# Side-chain edits in a nanobody against an HTH gntR-type domain-containing protein

The target was an HTH gntR-type domain-containing protein from Actinomycetes, or possibly one domain of it: MTPPGHTPQQRIAETVAAELRERILGGSDADRLPTQDQLVREFGVSYPSVREALRILETEGLVTVRRGSVGGAEVHRPDQSSAAYHLGLVLQGARVTLGDLAEGLLRLEPLSAAEVARRPDRMTAVVPVLLANVEASAEAVSDGVAFTRTAREFHDLLVAFTPNDTIRYVVRSLVALWSAQEQQWAALVTRRGEYPSPAEARGAVRTHRRLVEEIAAGRADEVQRLVRRHLAATQAVLLERFAGDVVAASPARTARVRA

The binder was a nanobody (VHH), which started as: QVQLQESGGGLVQSGGSLRLSCAASRNIDRFKLLGWYRQAPGNQRELVASIYGERPIRYVDSVKGRFTISRDIAENTVYLQMNSLNPEDTAVYYCKGFELPRFHPKDYWGKGTQVTVSS

Predicted complex (target, then binder):
């Protein structure tokens, strides 16, 4: 957060940080920034200004500054999984429940799916990928782990085709968080012998196939209704037991941010 | 970054066979879907065959039993074995890779290779 009334040195450091942030996020593949000496020469500014710019970037999580003069700061570029993880941290810290997360998805995922159905390029860009997922899940109906993984992938693929970038990142993050909770729950249910039957799995496959058909036909309103109904039904199984549980940003899977 | 290059097209008599190859510059195991599409003059590009993950999943009805899609991760190559060819198979064949990258889904297309089946 940039405070008002900056000193001249703070304005210089913020300008350097902004330029470096643009370089980091603007498509450079470099794993490291130039050294502090190189940055001083490049920008024509003082060492304290470069150090402050690097501190700003480090606070933002875009670099790690190493002690000493060995090489430049290490670059870290945020991605979809880091967005989902940090949203999860906020939700967990605020004690947001799985029921609340499910309600948010129930309101947002159908809207994203409706927009996918409105894409003019859906028959070339969308439908082939979604159908391939449906067929993979159909082949997996007797393998509960493979089926659950593939069926969860359908929802991430679906929202990944959302044409608005902002909505896509937000909804994909919610889908990822829900999928992580569902995966943990599925493992528990399998251990207790409560795993969905092959008949239930085949029913889910039929629903996903119907969704792809409605998307192909461009029936956005029907896609919205069908996704909402499908989500409500699948969420109900987990919510009967765990609606009051707090969202976990990093369930038993992993806590590290993917590189 | 990833580039796709098709080869193996050409002229073949009806009933013959061809094997198309699609070489990727790296990392075909990153693609969620790998596939072959074709486009005859005056038509839209259509799916021929695709792999989702590790297994062949889909073939368009007109090529089932005649075409086989496969991949070799070590060689970063996708193949299309085309048997019992007929003149209706004449088209430019394109290799496609679909990736779910960090920010936006991305399609990678090859430049295409011509297949011509004579009577």
């Amino acid at each position: 957060m940039t405070p008002p009334g900056h000193t001249p040195q703070q304005r210089i450091a913020e300008t350097v940080a902004a330029e470096l942030r643009e370089r980091i996020l603007g498509g450079s593949d470099a794993d490291r920034l130039p050294t502090q000496d190189q940055l001083v020469r490049e920008f024509g500014v003082s060492y304290p200004s470069v150090r402050e710019a690097l501190r700003i970037l480090e606070t933002e999580g875009l670099v790690t500054v190493r002690r000493g003069s060995v090489g430049g700061a290490e670059v870290h570029r945020p991605d979809q999984s880091s967005a989902a993880y940090h949203l999860g941290l906020v939700l967990q810290g605020a004690r947001v429940t799985l029921g609340d997360l499910a309600e948010g998805l129930l309101r947002l995922e159908p809207l994203s799916a409706a927009e996918v159905a409105r894409r003019p390029d859906r028959m070339t860009a969308v439908v082939p990928v979604l159908l391939a997922n449906v067929e993979a899940s159909a082949e997996a109906v007797s393998d509960g782990v493979a089926f659950t993984r593939t069926a969860r992938e359908f929802h991430d693929l679906l929202v990944a085709f959302t044409p608005n970038d902002t909505i896509r990142y937000v909804v994909r993050s919610l889908v990822a968080l829900w999928s992580a909770q569902e995966q943990q729950w599925a493992a528990l249910v399998t251990r207790r012998g409560e795993y969905p039957s092959p008949a239930e799995a085949r029913g889910a496959v039929r629903t996903h196939r119907r969704l792809v058909e409605e998307i192909a036909a461009g029936r956005a309103d029907e896609v919205q209704r069908l996704v909402r109904r499908h989500l409500a039904a699948t969420q109900a199984v987990l919510l009967e037991r765990f609606a009051g549980d707090v969202v976990a940003a990093s369930p038993a899977r992993t806590a590290r941010v993917r590189a | 970054q990833v580039q796709l290059q098709e080869s193996g097209g050409g002229l073949v008599q009806s009933g013959g066979s061809l094997r198309l190859s699609c070489a990727a510059s790296r990392n075909i195991d990153r693609f969620k879907l790998l596939g072959w599409y074709r486009q005859a003059p005056g038509n839209q590009r259509e799916l021929v065959a695709s792999i989702y993950g590790e297994r062949p999943i889909r073939y368009v009805d007109s090529v089932k039993g005649r075409f086989t899609i496969s991949r070799d991760i070590a060689e970063n190559t996708v193949y299309l074995q085309m048997n019992s060819l007929n003149p209706e198979d004449t088209a430019v064949y394109y290799c496609k890779g679909f990736e779910l990258p960090r920010f936006h889904p991305k399609d990678y297309w090859g430049k295409g290779t011509q297949v011509t089946v004579s009577s």

Residues are numbered sequentially along each chain, without an antibody numbering scheme. All structures were modeled, so every effect on binding described here is a prediction and not a measurement.

The site was largely helical, with the target's nonpolar V129, A132, L157, A160 and F161 among polar residues such as N133, E135 and E153. From the binder's CDR1, K32 formed a salt bridge with E153. From CDR2, Y52 lay against A132, N133, A136 and L157 and hydrogen-bonded to N133 and E153. CDR3 covered the nonpolar patch and reached the target's D79, Q80, R168 and Y169.

A script chose the edits, and each trial was compared with the parent sequence, the best design up to that point.

## Trial 1: H to P at position 104

Changing H to P at position 104, in CDR3, made predicted binding stronger. Histidine had rested against the target's R168 and hydrogen-bonded to it, whereas proline only grazed it. Elsewhere, the binder's L33 gained contact with A132, and its R55 with A136 and E139, while its R58 left L131 and its F103 lost a backbone hydrogen bond to Y169. The histidine's bond appeared dispensable, though this mixed exchange did not clearly explain the gain. The edit was kept.

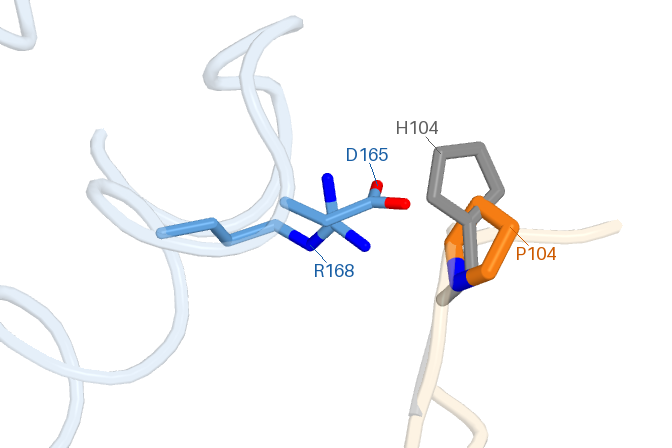
H to P at position 104 near the target's D165 and R168, with the old side chain gray, the new one orange and target residues blue. The close-ups each come from a single predicted structure, whose polar contacts are dashed; a bond that most other predictions lack is treated as absent in the text.

## Trial 2: Y to G at position 52 and R to Y at position 102

Together, Y to G at position 52 in CDR2 and R to Y at position 102 in CDR3 were computed to be highly unfavorable. No reliable binding arrangement emerged. Glycine removed the ring and hydroxyl with which Y52 had engaged the target, while the binder's R102 had made no consistent contact. The lost tyrosine was therefore the likelier cause, but neither edit was tested alone. Both were dropped.

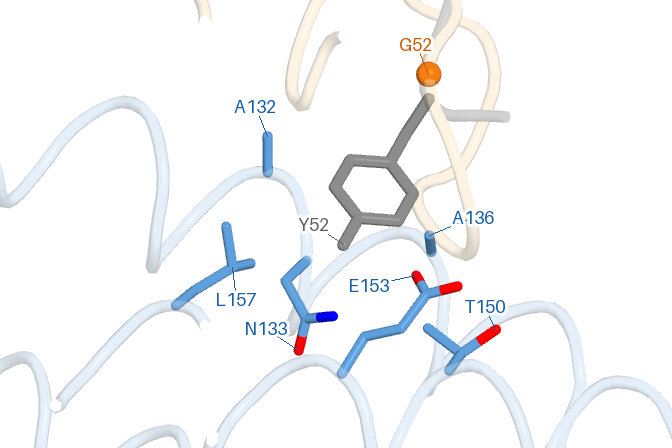
Y to G at position 52, laid onto the parent's pose, near the target's A132, N133, A136, E153 and L157.

## Trial 3: Y to H at position 52 and F to R at position 98

Predicted affinity was far lower with Y to H at position 52 and F to R at position 98, in CDR3. The complex could not be modeled with confidence. Histidine may have been too short to reproduce tyrosine's hydrogen bonds, and arginine brought a charge where the binder's F98 had met the target's V129 and F161. Either could have been responsible, and the parent sequence stood.

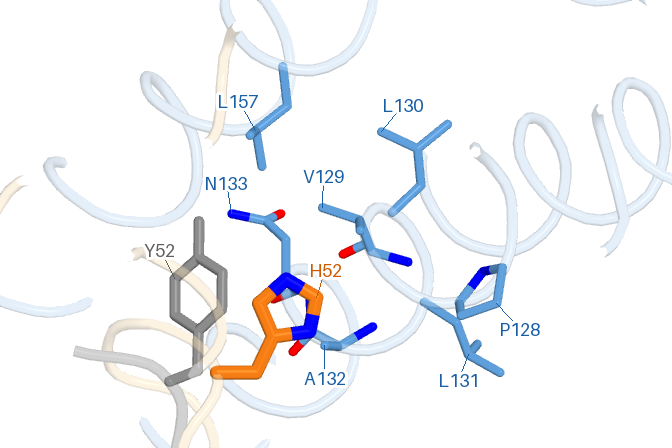
Y to H at position 52, laid onto the parent's pose, near the target's V129, A132, N133 and L157.

## Trial 4: P to A at position 105

The CDR3 edit P to A at position 105 was predicted to be harmful. Proline had sat against the target's A160 and F161. The binder shifted, and alanine instead touched A125 and made a backbone hydrogen bond to D121. The binder's F98 also lost F161, although its L100 gained that contact. Proline's rigid, nonpolar ring probably helped seat the loop, and it was retained.

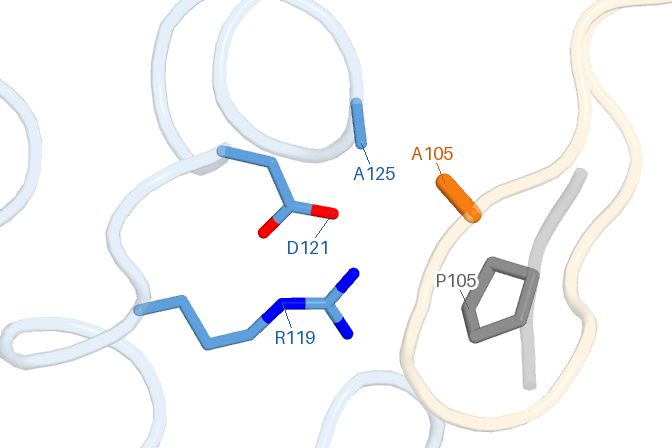
P to A at position 105, with the old binder laid onto the new pose, near the target's R119, D121 and A125.

## Trial 5: P to S at position 56

With P to S at position 56, in CDR2, predicted affinity was higher. Proline had hardly reached the target's E139; serine hydrogen-bonded to it and lay against A136. Unlike proline, serine can donate hydrogen bonds, which plausibly suited this acidic neighbor. The pose also moved, bringing the binder's F98 onto L157 and its R58 back to L131, while its R55 left A136 and E139, so the benefit may not have been purely local. The edit was carried forward.

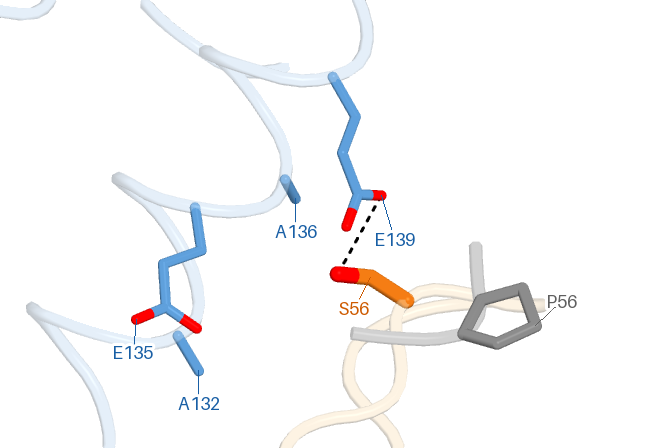
P to S at position 56 near the target's A132, E135, A136 and E139.

## Trial 6: R to L at position 58

Replacing R with L at position 58, also in CDR2, was computed to be favorable. Arginine had leaned on the target's L131 and E135 without forming a salt bridge. Leucine kept only the contact with L131. A compact nonpolar side chain may have matched that leucine better than a long, charged one that is costly to immobilize and strip of water. This variant became the parent sequence.

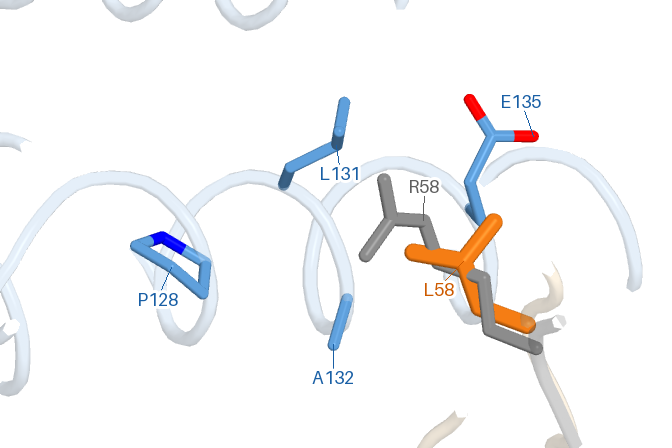
R to L at position 58 near the target's P128, L131, A132 and E135.

## Trial 7: K to N at position 32

Predicted binding was much weaker after the CDR1 edit K to N at position 32. Lysine had lain against the target's E153 and formed a salt bridge with it; with asparagine, the binder had no dependable placement. Being shorter and neutral, asparagine could not replace that charge pair, which suggests it was an anchor. Lysine stayed.

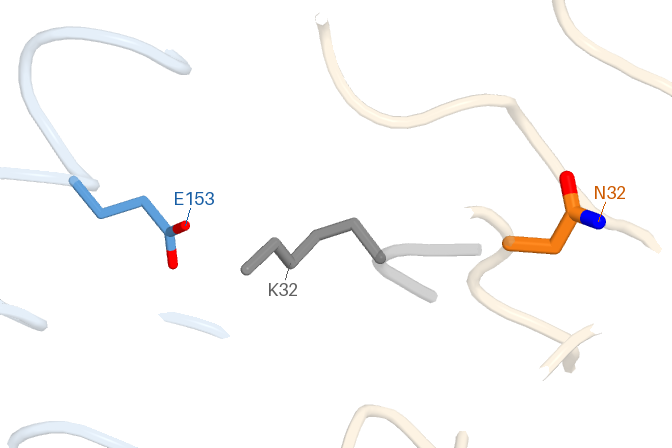
K to N at position 32, laid onto the parent's pose, near the target's E153.

## Trial 8: F to W at position 98

The edit F to W at position 98 was predicted to be very harmful. Phenylalanine had fitted against the target's V129, L157 and F161. Tryptophan kept V129 and touched P128 but lost L157 and F161, and the binder's framework residue W109 came away from T124. The larger ring system apparently did not fit the same space, and the edit was discarded.

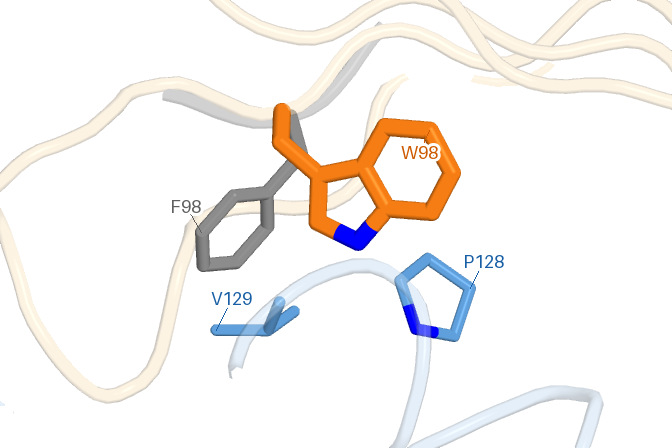
F to W at position 98, with the old binder laid onto the new pose, near the target's P128 and V129.

## Trial 9: L to H at position 100

Changing L to H at position 100, in CDR3, left predicted affinity about the same. Leucine had touched the target's L157 and made a backbone hydrogen bond to R172. Histidine kept L157 and hydrogen-bonded to D156 and R172, while the binder's K32 lost its close packing with E153. The added polar bonding may merely have repaid the cost of displacing water. The parent sequence was unchanged.

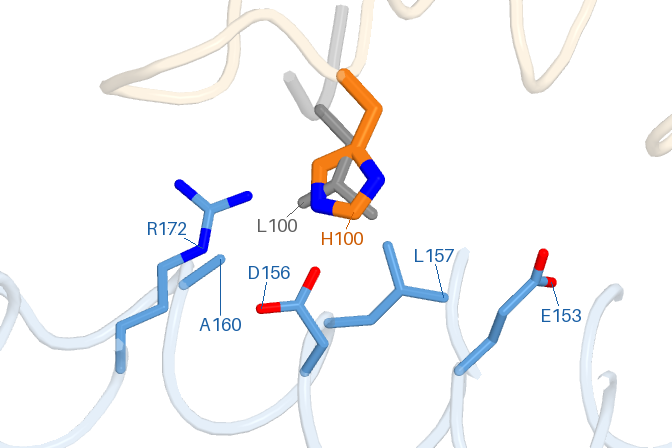
L to H at position 100 near the target's E153, D156, L157, A160 and R172.

## Trial 10: R to G at position 102 and P to G at position 104

The paired CDR3 edits R to G at position 102 and P to G at position 104 gave stronger predicted binding. Both old residues had only brushed the target, arginine at R172 and proline at R168 and Y169. G102 made a backbone-to-backbone hydrogen bond with the target's Q80, as R102 had in the starting design, while G104 remained peripheral. The binder's L100 gained packing with A160 and R172, and its P101 a backbone hydrogen bond to R172. Glycine's flexibility may have let the loop settle, and removing a positive charge near R172 may have helped. The contributions could not be separated, and both edits were kept.

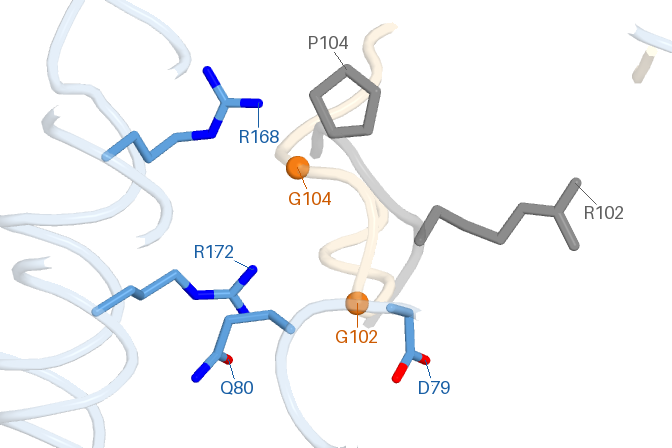
R to G at position 102 and P to G at position 104, with the old binder laid onto the new pose, near the target's D79, Q80, R168 and R172.

## Trial 11: S to R at position 50 and G to S at position 104

Combining S to R at position 50, in CDR2, with G to S at position 104 lowered predicted affinity. Arginine pressed on the target's A132, which S50 had only skimmed, and position 104 stayed marginal. The binder's F103 gained packing with Y169, but its framework residues Y37 and L47 left P128, and Y37 lost a hydrogen bond to the backbone of T124. The bulky arginine may have pushed the framework away, though an effect of S104 could not be excluded. Neither edit was adopted.

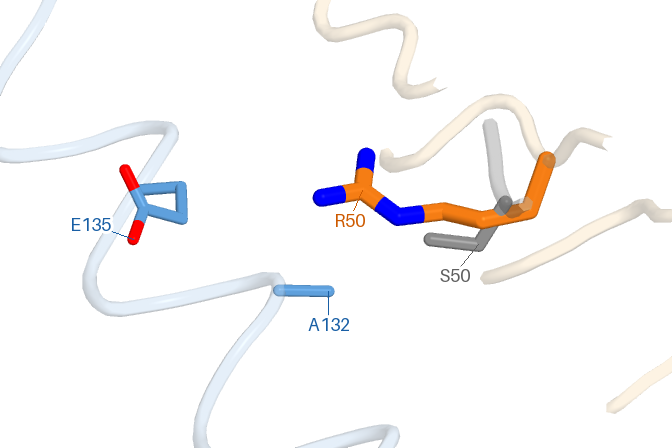
S to R at position 50 near the target's A132 and E135.

## Trial 12: P to V at position 101

In CDR3, P to V at position 101 was predicted to be harmless, though no improvement. Both residues hydrogen-bonded to the target's R172 through the backbone, which may explain why the side chain mattered little. The binder's F103 lost a backbone hydrogen bond to R168 without evident cost. Proline remained.

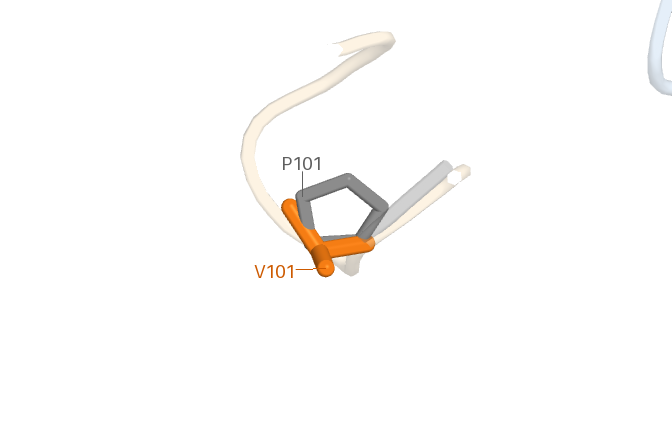
P to V at position 101, with no target residue close enough to be drawn.

## Trial 13: F to V at position 98

Substituting V for F at position 98 weakened predicted binding. Valine still met the target's V129 but fell short of L157 and F161. The binder's L100 also lost its packing with A160 and R172, although its F103 gained packing with Y169. As with tryptophan, nonpolar character alone seemed insufficient without the shape to span the patch. The edit was set aside.

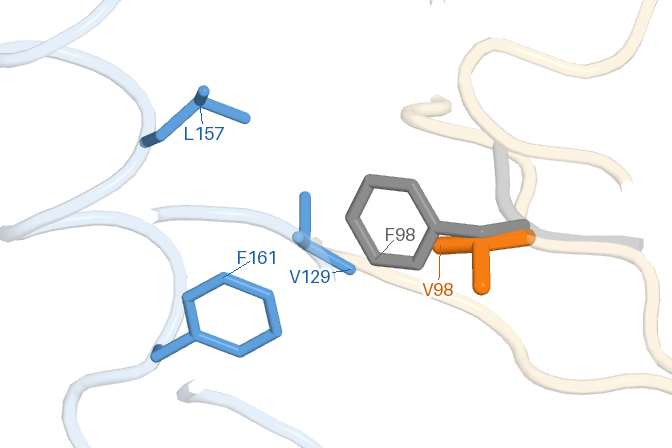
F to V at position 98 near the target's V129, L157 and F161.

## Trial 14: F to R at position 98

On its own, F to R at position 98 was computed to be strongly unfavorable. The modeled complex became too uncertain to read contacts from. A charge would probably be poorly accommodated among the target's V129, L157 and F161. This edit might thus have accounted for trial 3 by itself, leaving the effect of histidine at position 52 unresolved. Phenylalanine was kept.

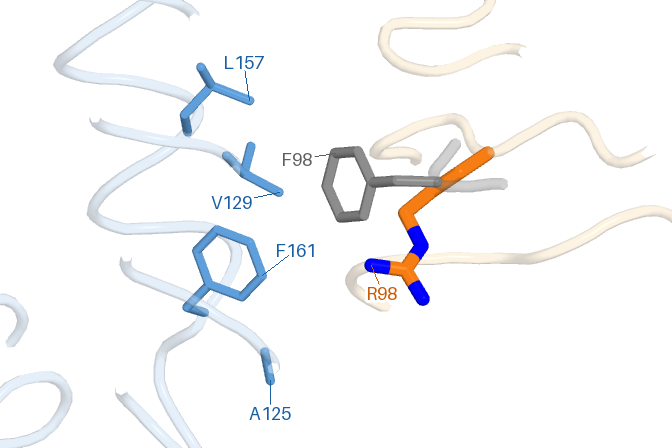
F to R at position 98, near the target's A125, V129, L157 and F161.

## Trial 15: I to L at position 57

Predicted binding was essentially unchanged by I to L at position 57, in CDR2. Both isomers made only glancing contact with the target's E139, so little seemed to depend on their shape. The binder's L58 gained contact with A132 without clear benefit, and the parent sequence was retained.

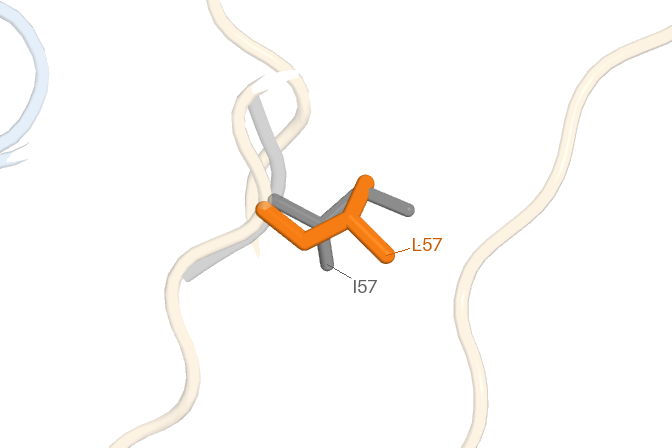
I to L at position 57, with no target residue close enough to be drawn.

## The final design

The best design came from trial 10: QVQLQESGGGLVQSGGSLRLSCAASRNIDRFKLLGWYRQAPGNQRELVASIYGERSILYVDSVKGRFTISRDIAENTVYLQMNSLNPEDTAVYYCKGFELPGFGPKDYWGKGTQVTVSS

It carried P to S at position 56, R to L at position 58, R to G at position 102 and, by way of proline, H to G at position 104. Its predicted binding was far stronger than that of the starting design, and its interface was modeled with confidence.

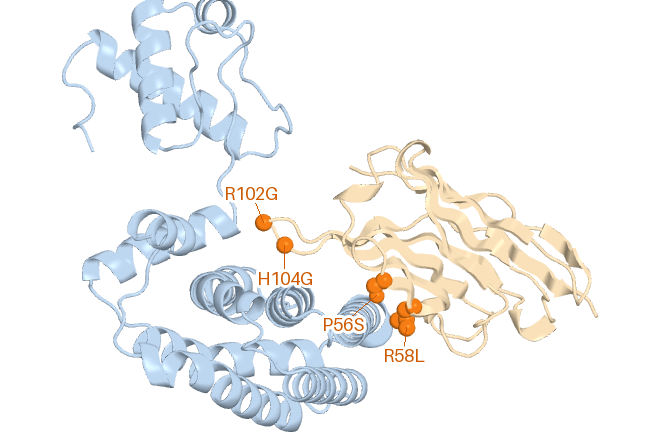
The whole final complex, with the target pale blue, the binder pale orange and side chains that differ from the start shown as orange spheres.

## What this target wants from a binder

The predictions favored a closely fitted nonpolar center, with the binder's F98 spanning the target's V129, L157 and F161, and its P105 against A160 and F161. Around it they favored matched partners: lysine at binder position 32 for E153, serine at 56 for E139 and leucine at 58 for L131. The binder's Y52 combined packing with hydrogen bonds to N133 and E153 and seemed worth preserving, although it was never edited alone.

In CDR3, glycines at positions 102 and 104 were favored as a pair, in a loop whose backbone bonded to the target's Q80, R168, Y169 and R172. The binder's Y37, L47 and W109 added framework contacts around T124 and P128. Positions 57, 100 and 101 tolerated the substitutions tried, without predicted gain.

The predictions argued against a larger, smaller or charged residue at position 98, against giving up the lysine at 32 or the proline at 105 and, less certainly, against bulk at position 50.